Student: How does a small protein grip a surface where greasy methionines and valines lie among lysines and exposed loop backbone? My target is bacterial proline–tRNA ligase, and the binder is a 63-residue helical minibinder.

Target: MSLESVRNYFKKWNMEDRILELPISSATVEEAATAINCEEKEIAKTMSFKINDKAILIVMAGDAKIDNSKYKAQYHTKAVMLKGDEVEQITGHPVGGVCPFGIRSDIEVYLDESLKRFVKIYPACGSRNSAIELSLEELEKYSNYKEWIDVCKGWN

Starting binder: MTREKAEEFLSLMREFAGEGYNENMEDLASIILQDDEVVDYWLEQMRSRSKEEVGAELRSQLF

Predicted starting complex, target first:
Amino acid sequence: MSLESVRNYFKKWNMEDRILELPISSATVEEAATAINCEEKEIAKTMSFKINDKAILIVMAGDAKIDNSKYKAQYHTKAVMLKGDEVEQITGHPVGGVCPFGIRSDIEVYLDESLKRFVKIYPACGSRNSAIELSLEELEKYSNYKEWIDVCKGWN
Amino acid sequence: MTREKAEEFLSLMREFAGEGYNENMEDLASIILQDDEVVDYWLEQMRSRSKEEVGAELRSQLF
Repeated sequence: MSLESVRNYFKKWNMEDRILELPISSATVEEAATAINCEEKEIAKTMSFKINDKAILIVMAGDAKIDNSKYKAQYHTKAVMLKGDEVEQITGHPVGGVCPFGIRSDIEVYLDESLKRFVKIYPACGSRNSAIELSLEELEKYSNYKEWIDVCKGWN
Repeated sequence: MTREKAEEFLSLMREFAGEGYNENMEDLASIILQDDEVVDYWLEQMRSRSKEEVGAELRSQLF
């Protein structure tokens, strides 16, 4: 379902053939980097959080970690992750395949500054064995992001 | 939440992550610990499901 919804999403720009279906799992940053043959930091991972009963997605580099203080400064509340059973229900994507593509329009997407180090990055595409190689400019275009943010540590 | 609950969560998380418990898992734990309901969810999962399944799900939260 969710890989198919991402494929349909990218069809709008004839980009669906850019999706990589991987022969092994890509459901963690380590697994994705192995499957793609790239560095872990080049993976664009997507974490999901709840704010006032709404979901947001934060896309960040694979080596970046949420800094709880920066998150609180940005959103004026502590980080509350979606529970494992909420992720697919809300985003339409399974844990290990969460991405900003093919999601409900009421979910706000944010891009973390940690991604700006790279020319190419590799977000997931809605399944536990799919990804796509995007430039930063392509990520900006296709993620329908709300703003760039700086809420991570451990990447600089 | 109580110190006892937080300590139980951390002990189980280390057990369920096994040798895969690292700095990234510590950071994930610090995020989860900010909310009682999220901790309760993971405690219930770790008490009712296999170490293999729940450990894999915890590691996939970082992606």

Tutor: It has to cover nonpolar patches while leaving polar groups a partner or access to water. Every structure and outcome here is a computed prediction, not a laboratory measurement.

Student: I'm tempted to drop the binder variant I32R/Y41T/Q61L. Would I miss a better binder?

Tutor: No, predicted binding declines, so the starting design stays. Binder Tyr41 lay against target Lys83 through Asp85, hydrogen-bonding to backbone, whereas Thr41 and Arg32 find no lasting partner. The binder shifts, with its Leu61 meeting target Lys83 and Gly84.

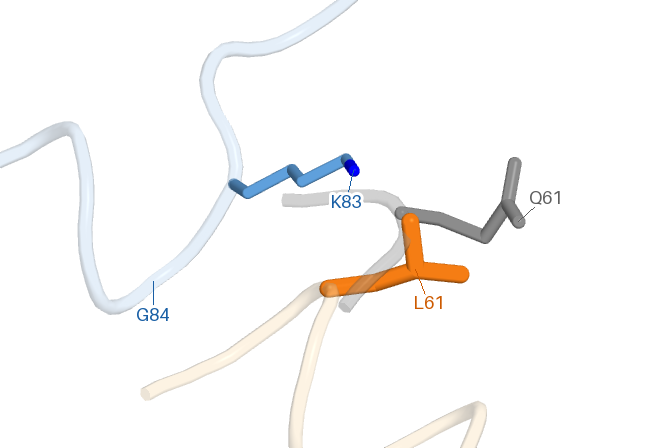
Q61L near target Lys83 and Gly84, old binder overlaid on the new pose (old side chain gray, new orange, target blue). The close-ups each come from a single predicted structure, whose polar contacts are dashed; the discussion ignores those that don't recur across predictions.

Student: Does binding survive L62Y/F63S intact?

Tutor: Yes, it is predicted to be about unchanged, and neither substitution is kept. Binder Ser63 loses phenylalanine's broad packing around target Ser26 through Val29, while binder Tyr62 brushes target Met81 through Gly84. The pose changes, which may compensate.

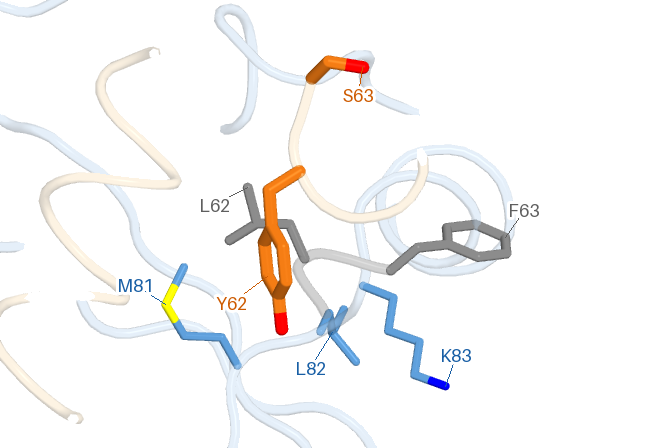
L62Y/F63S with target Met81, Leu82 and Lys83, old binder overlaid on the new pose.

Student: With D35P/R59K, would the binder hold more firmly?

Tutor: No, far less firmly in the prediction. Binder Asp35 rested on target Val80, and binder Arg59 grazed target Thr28; now no reliable placement emerges. Proline might distort the loop, but its effect isn't isolated.

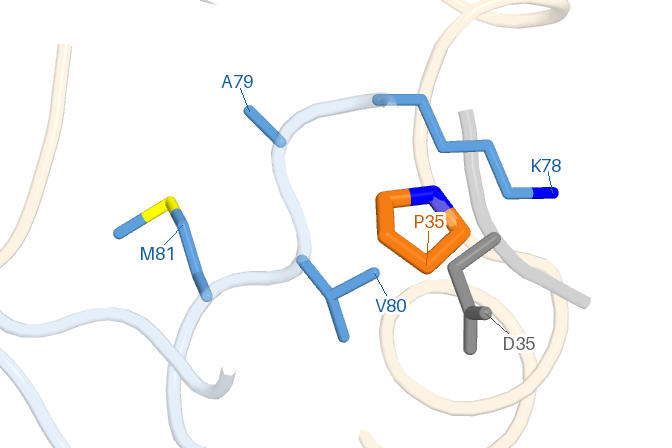
D35P overlaid on the earlier pose, near target Lys78 through Met81.

Student: How would N22M/E23Y/D27Y change the interaction?

Tutor: It is predicted to weaken it. The binder's two acids lose their salt bridges to target Lys65 and Lys153, and hydrogen bonds to target Asn68 disappear. Binder Tyr27 gains packing and a backbone hydrogen bond at target Ile66, apparently too little compensation.

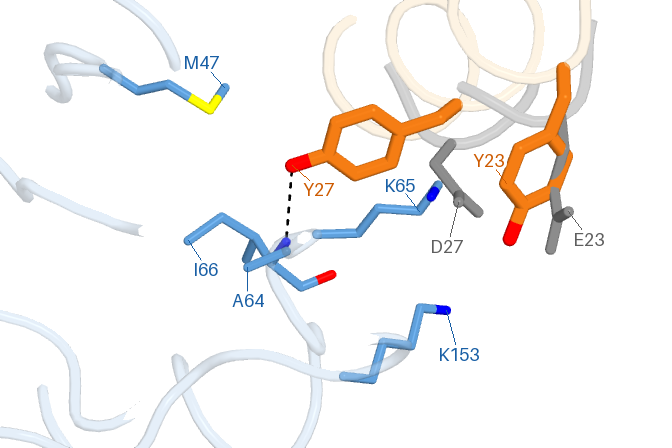
E23Y/D27Y near target Lys65, Ile66 and Lys153.

Student: Does L28I/D35R/F63V represent an improvement?

Tutor: No, a large predicted regression. The replaced residues touched target Met81, Val80 and the Val29 region, respectively. Without a dependable pose, I can't say which matters most.

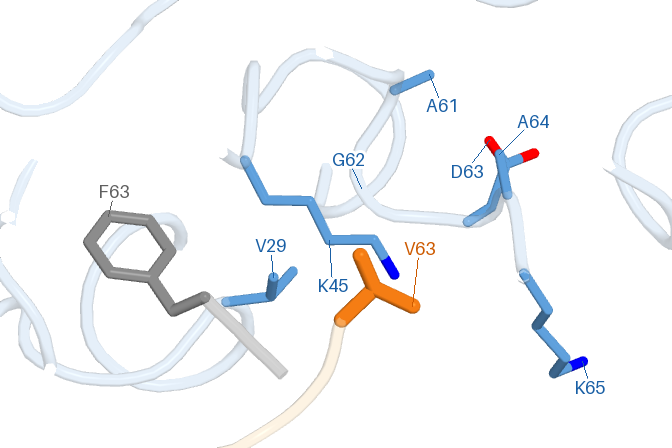
F63V overlaid on the earlier pose, with target Val29, Lys45 and Lys65.

Student: Rate Q34I/Q61M as a modification.

Tutor: Beneficial, by prediction, and it becomes the best design so far. Binder Gln61 only skimmed the surface, whereas Met61 nestles against target Met81, Gly84, Val87 and Val95. A flexible, nonpolar side chain plausibly suits that greasy patch. Binder Ile34 gives up hydrogen bonds but adds packing against target Ala79, and binder Asp35 gains a salt bridge to target Lys78. Either substitution could be responsible.

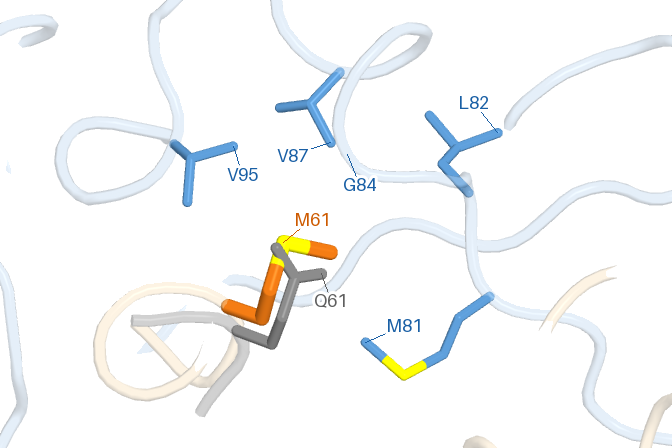
Q61M among target Met81, Gly84, Val87 and Val95.

Student: Would dropping L28H/F63L mean missing a better binder?

Tutor: No, predicted binding falls far below the best design so far, with no trustworthy pose. Binder Leu28 leaned on target Met81, which may suit the more polar histidine poorly, though the binder's Phe63 ring is also gone.

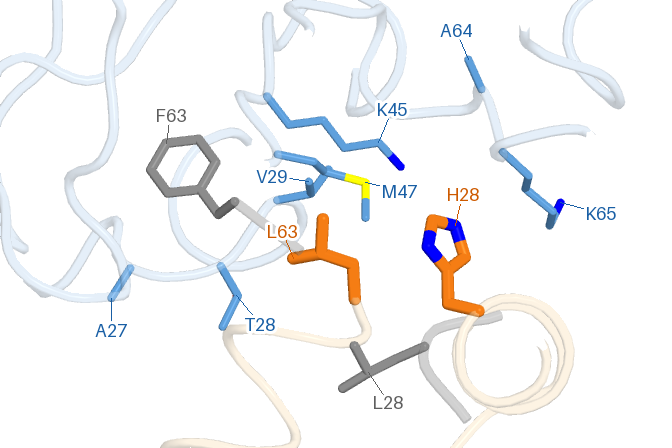
L28H/F63L overlaid on the earlier pose, with target Val29, Met47 and Lys65.

Student: Does binding survive D35M/Y41N/F63N?

Tutor: No, it is predicted to weaken greatly, and the placement is uncertain. The binder gives up its charge partner for target Lys78 and the rings that met target Asp85 and Val29.

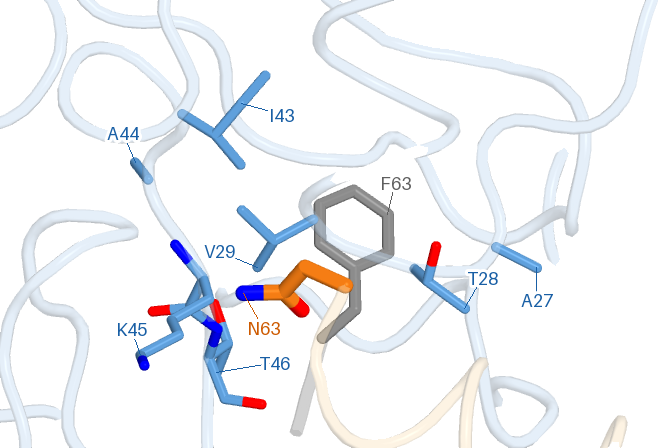
F63N overlaid on the earlier pose, near target Ala27, Val29 and Ile43.

Student: Would E23G/I34N/R59L hold on more firmly?

Tutor: No, about as firmly in the model, so it isn't adopted. Binder Glu23's salt bridge to target Lys65 goes, but binder Asn24 now hydrogen-bonds to that lysine. Binder Asn34 hydrogen-bonds to target Asn68 and Ala79, so gains may balance losses.

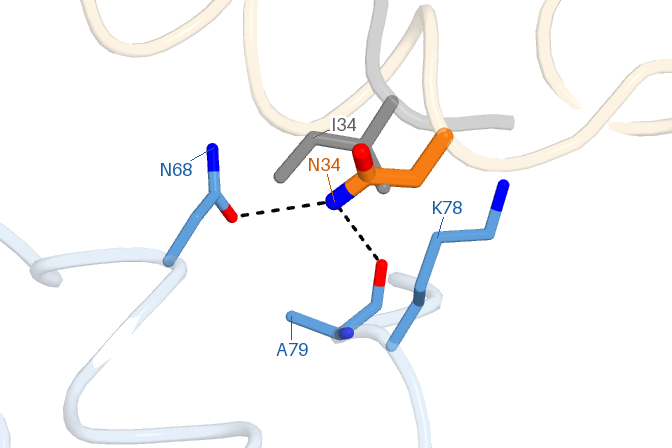
I34N beside target Asn68, Lys78 and Ala79.

Student: How would E23W/M61L/F63S change things?

Tutor: It would greatly weaken predicted binding. The binder loses an acid facing target Lys65, the methionine against target Val87 and its terminal ring. No convincing pose remains to distinguish their effects.

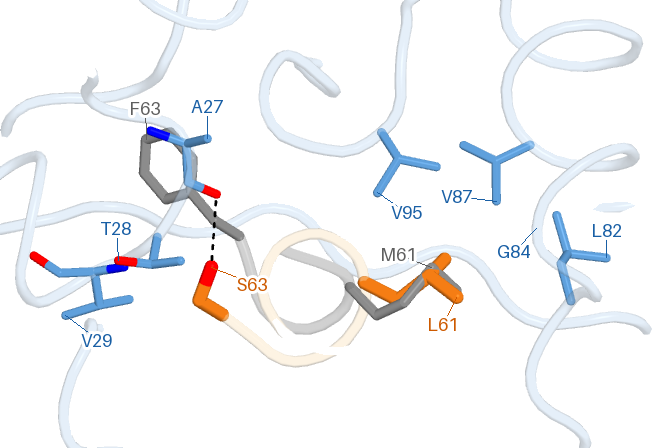
M61L/F63S with target Val29, Val87 and Val95.

Student: Is R59Y/F63Q an improvement?

Tutor: No, a steep predicted regression, with no settled placement. Binder Arg59 made little contact and Phe63 made plenty, yet an earlier variant tolerated losing that ring, so contacts alone don't explain this.

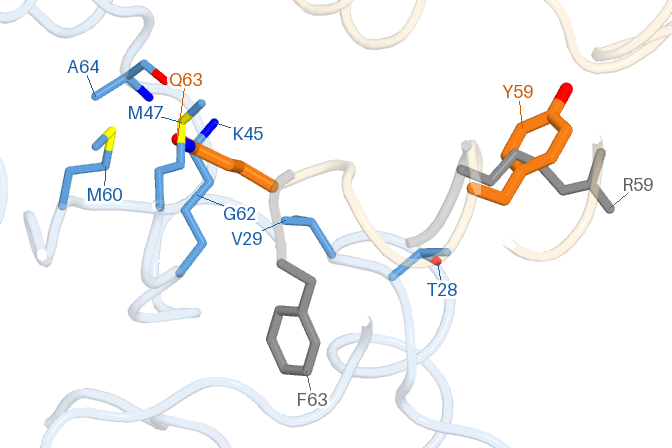
R59Y/F63Q overlaid on the earlier pose, with target Thr28, Val29 and Lys45.

Student: How do you rate W42N/E57H?

Tutor: Very harmful, the prediction suggests. Binder Trp42 and Glu57 touched target Gly84 and Val95, respectively, and may help seat the binder around its Met61. The new pose is too uncertain to confirm that.

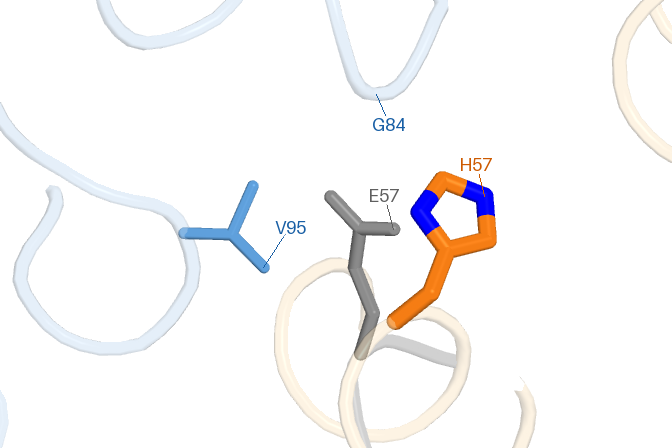
E57H overlaid on the earlier pose, near target Gly84 and Val95.

Student: Would I miss anything by dropping Y41M/F63M?

Tutor: No, expected binding declines sharply, leaving no credible pose. Methionine keeps both binder positions nonpolar, but offers neither a flat ring nor tyrosine's hydrogen bond to the backbone of target Asp85.

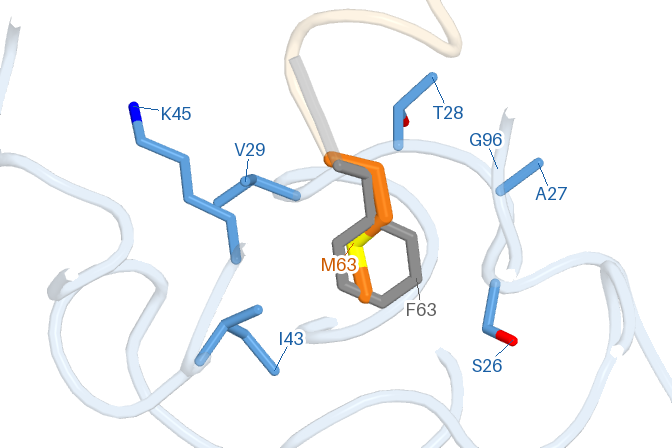
F63M with target Ala27, Val29 and Ile43.

Student: Does binding come through E23S/M46S/F63E intact?

Tutor: No, it weakens severely in the model, and the pose is unresolved. Binder Met46 had no stable target contact, but Glu23 paired with target Lys65. Putting a charge where phenylalanine met target Val29 and Ile43 may also be costly.

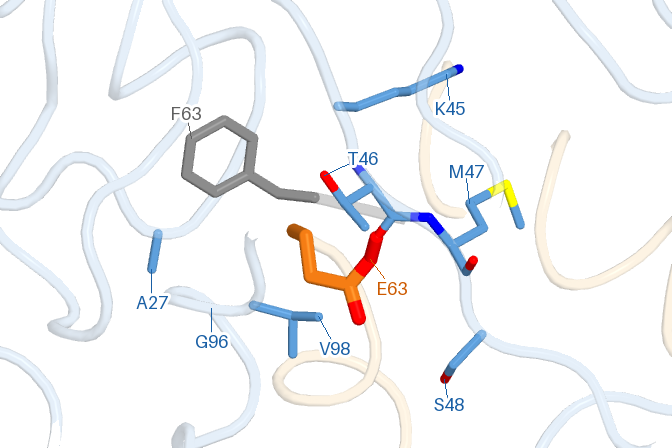
F63E with target Lys45, Thr46 and Met47.

Student: Would L28A/L62M/F63Y give a firmer hold?

Tutor: No, a much looser predicted hold. Binder Met62 and Tyr63 retain most of the earlier packing, but Ala28 scarcely reaches target Met81, and the salt bridge to target Lys78 goes. Shortening the leucine is a plausible contributor.

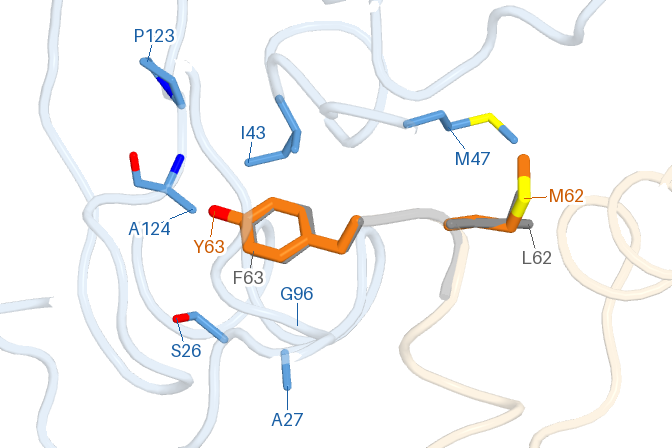
L62M/F63Y near target Ala27, Ile43 and Met47.

Student: What would Y41E/W42R/F63M do to the interaction?

Tutor: Weaken it greatly, by prediction, with no clear placement. Two binder rings that lay against target Gly84 become charged side chains, which probably cover that backbone less well.

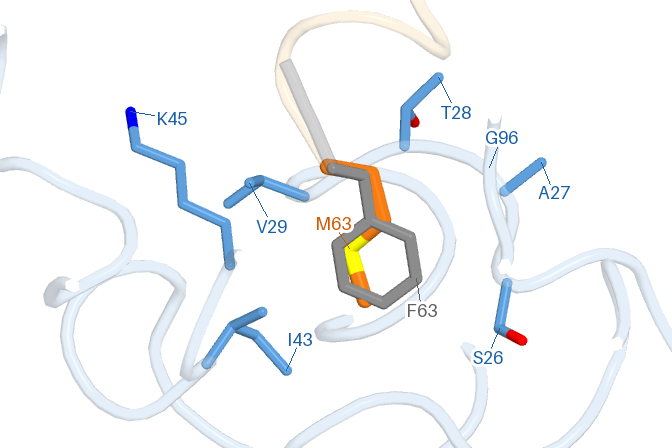
F63M with target Ser26, Val29 and Gly96.

Student: Does N22D/I31L/F63N improve binding?

Tutor: Yes, it is a predicted improvement and is carried forward. Binder Asn63 trades broad ring packing for a smaller footprint with hydrogen bonds to the backbone of target Ser26 and Ala27. Binder Leu31 still meets target Ile66 and Met81, binder Asp22 has no steady partner, and binder Glu37 gains a salt bridge to target Lys83. F63N also appeared in a much poorer variant, so its company seems to matter.

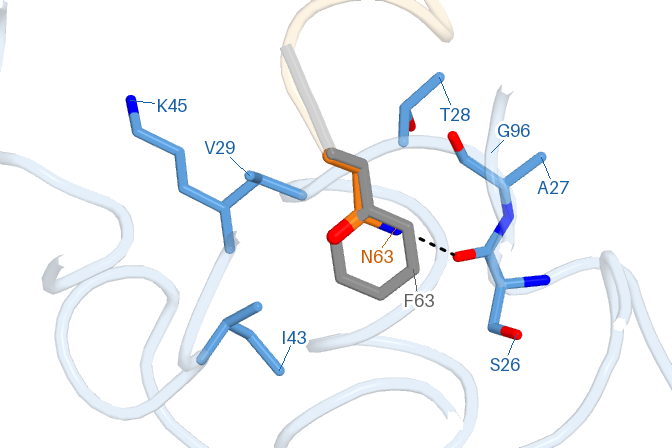
F63N beside target Ser26, Ala27, Thr28 and Val29.

Student: Which design is best overall?

Tutor: The one carrying N22D/I31L/Q34I/Q61M/F63N. Its interface is confidently modelled, and its predicted binding is far better than the starting design's.

Final binder: MTREKAEEFLSLMREFAGEGYDENMEDLASLILIDDEVVDYWLEQMRSRSKEEVGAELRSMLN

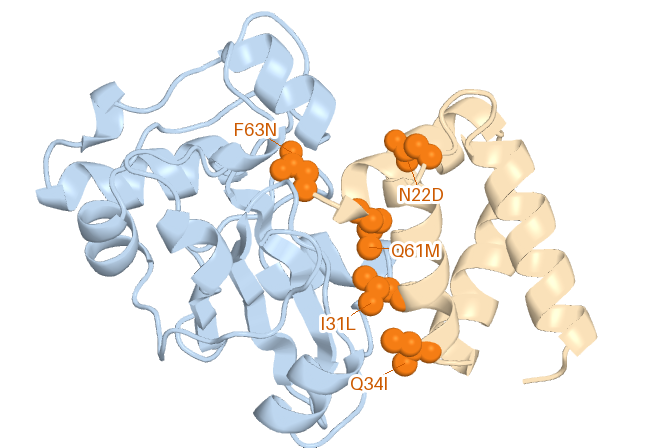
The final complex, target pale blue and binder pale orange, with substituted side chains as orange spheres.

Student: So what does this target want from a binder?

Tutor: The predictions favor a nonpolar center: binder Leu28, Leu31 and Met61 around target Met81, with the binder's methionine also reaching target Val87 and Val95. Alongside, they favor the binder's aromatic Tyr41 and Trp42 near target Gly84, and its Asp35 against target Val80. Acids near the target's lysines look useful, though individual salt bridges can be spared. Binder position 34 accommodates isoleucine or asparagine, and position 63 a packing phenylalanine or, in the right setting, a backbone-bonding asparagine.

They disfavor variants that replace binder Leu28, Asp35, Tyr41 or Trp42, and most that alter position 63. Since substitutions always come in groups here, each single-position preference remains an inference.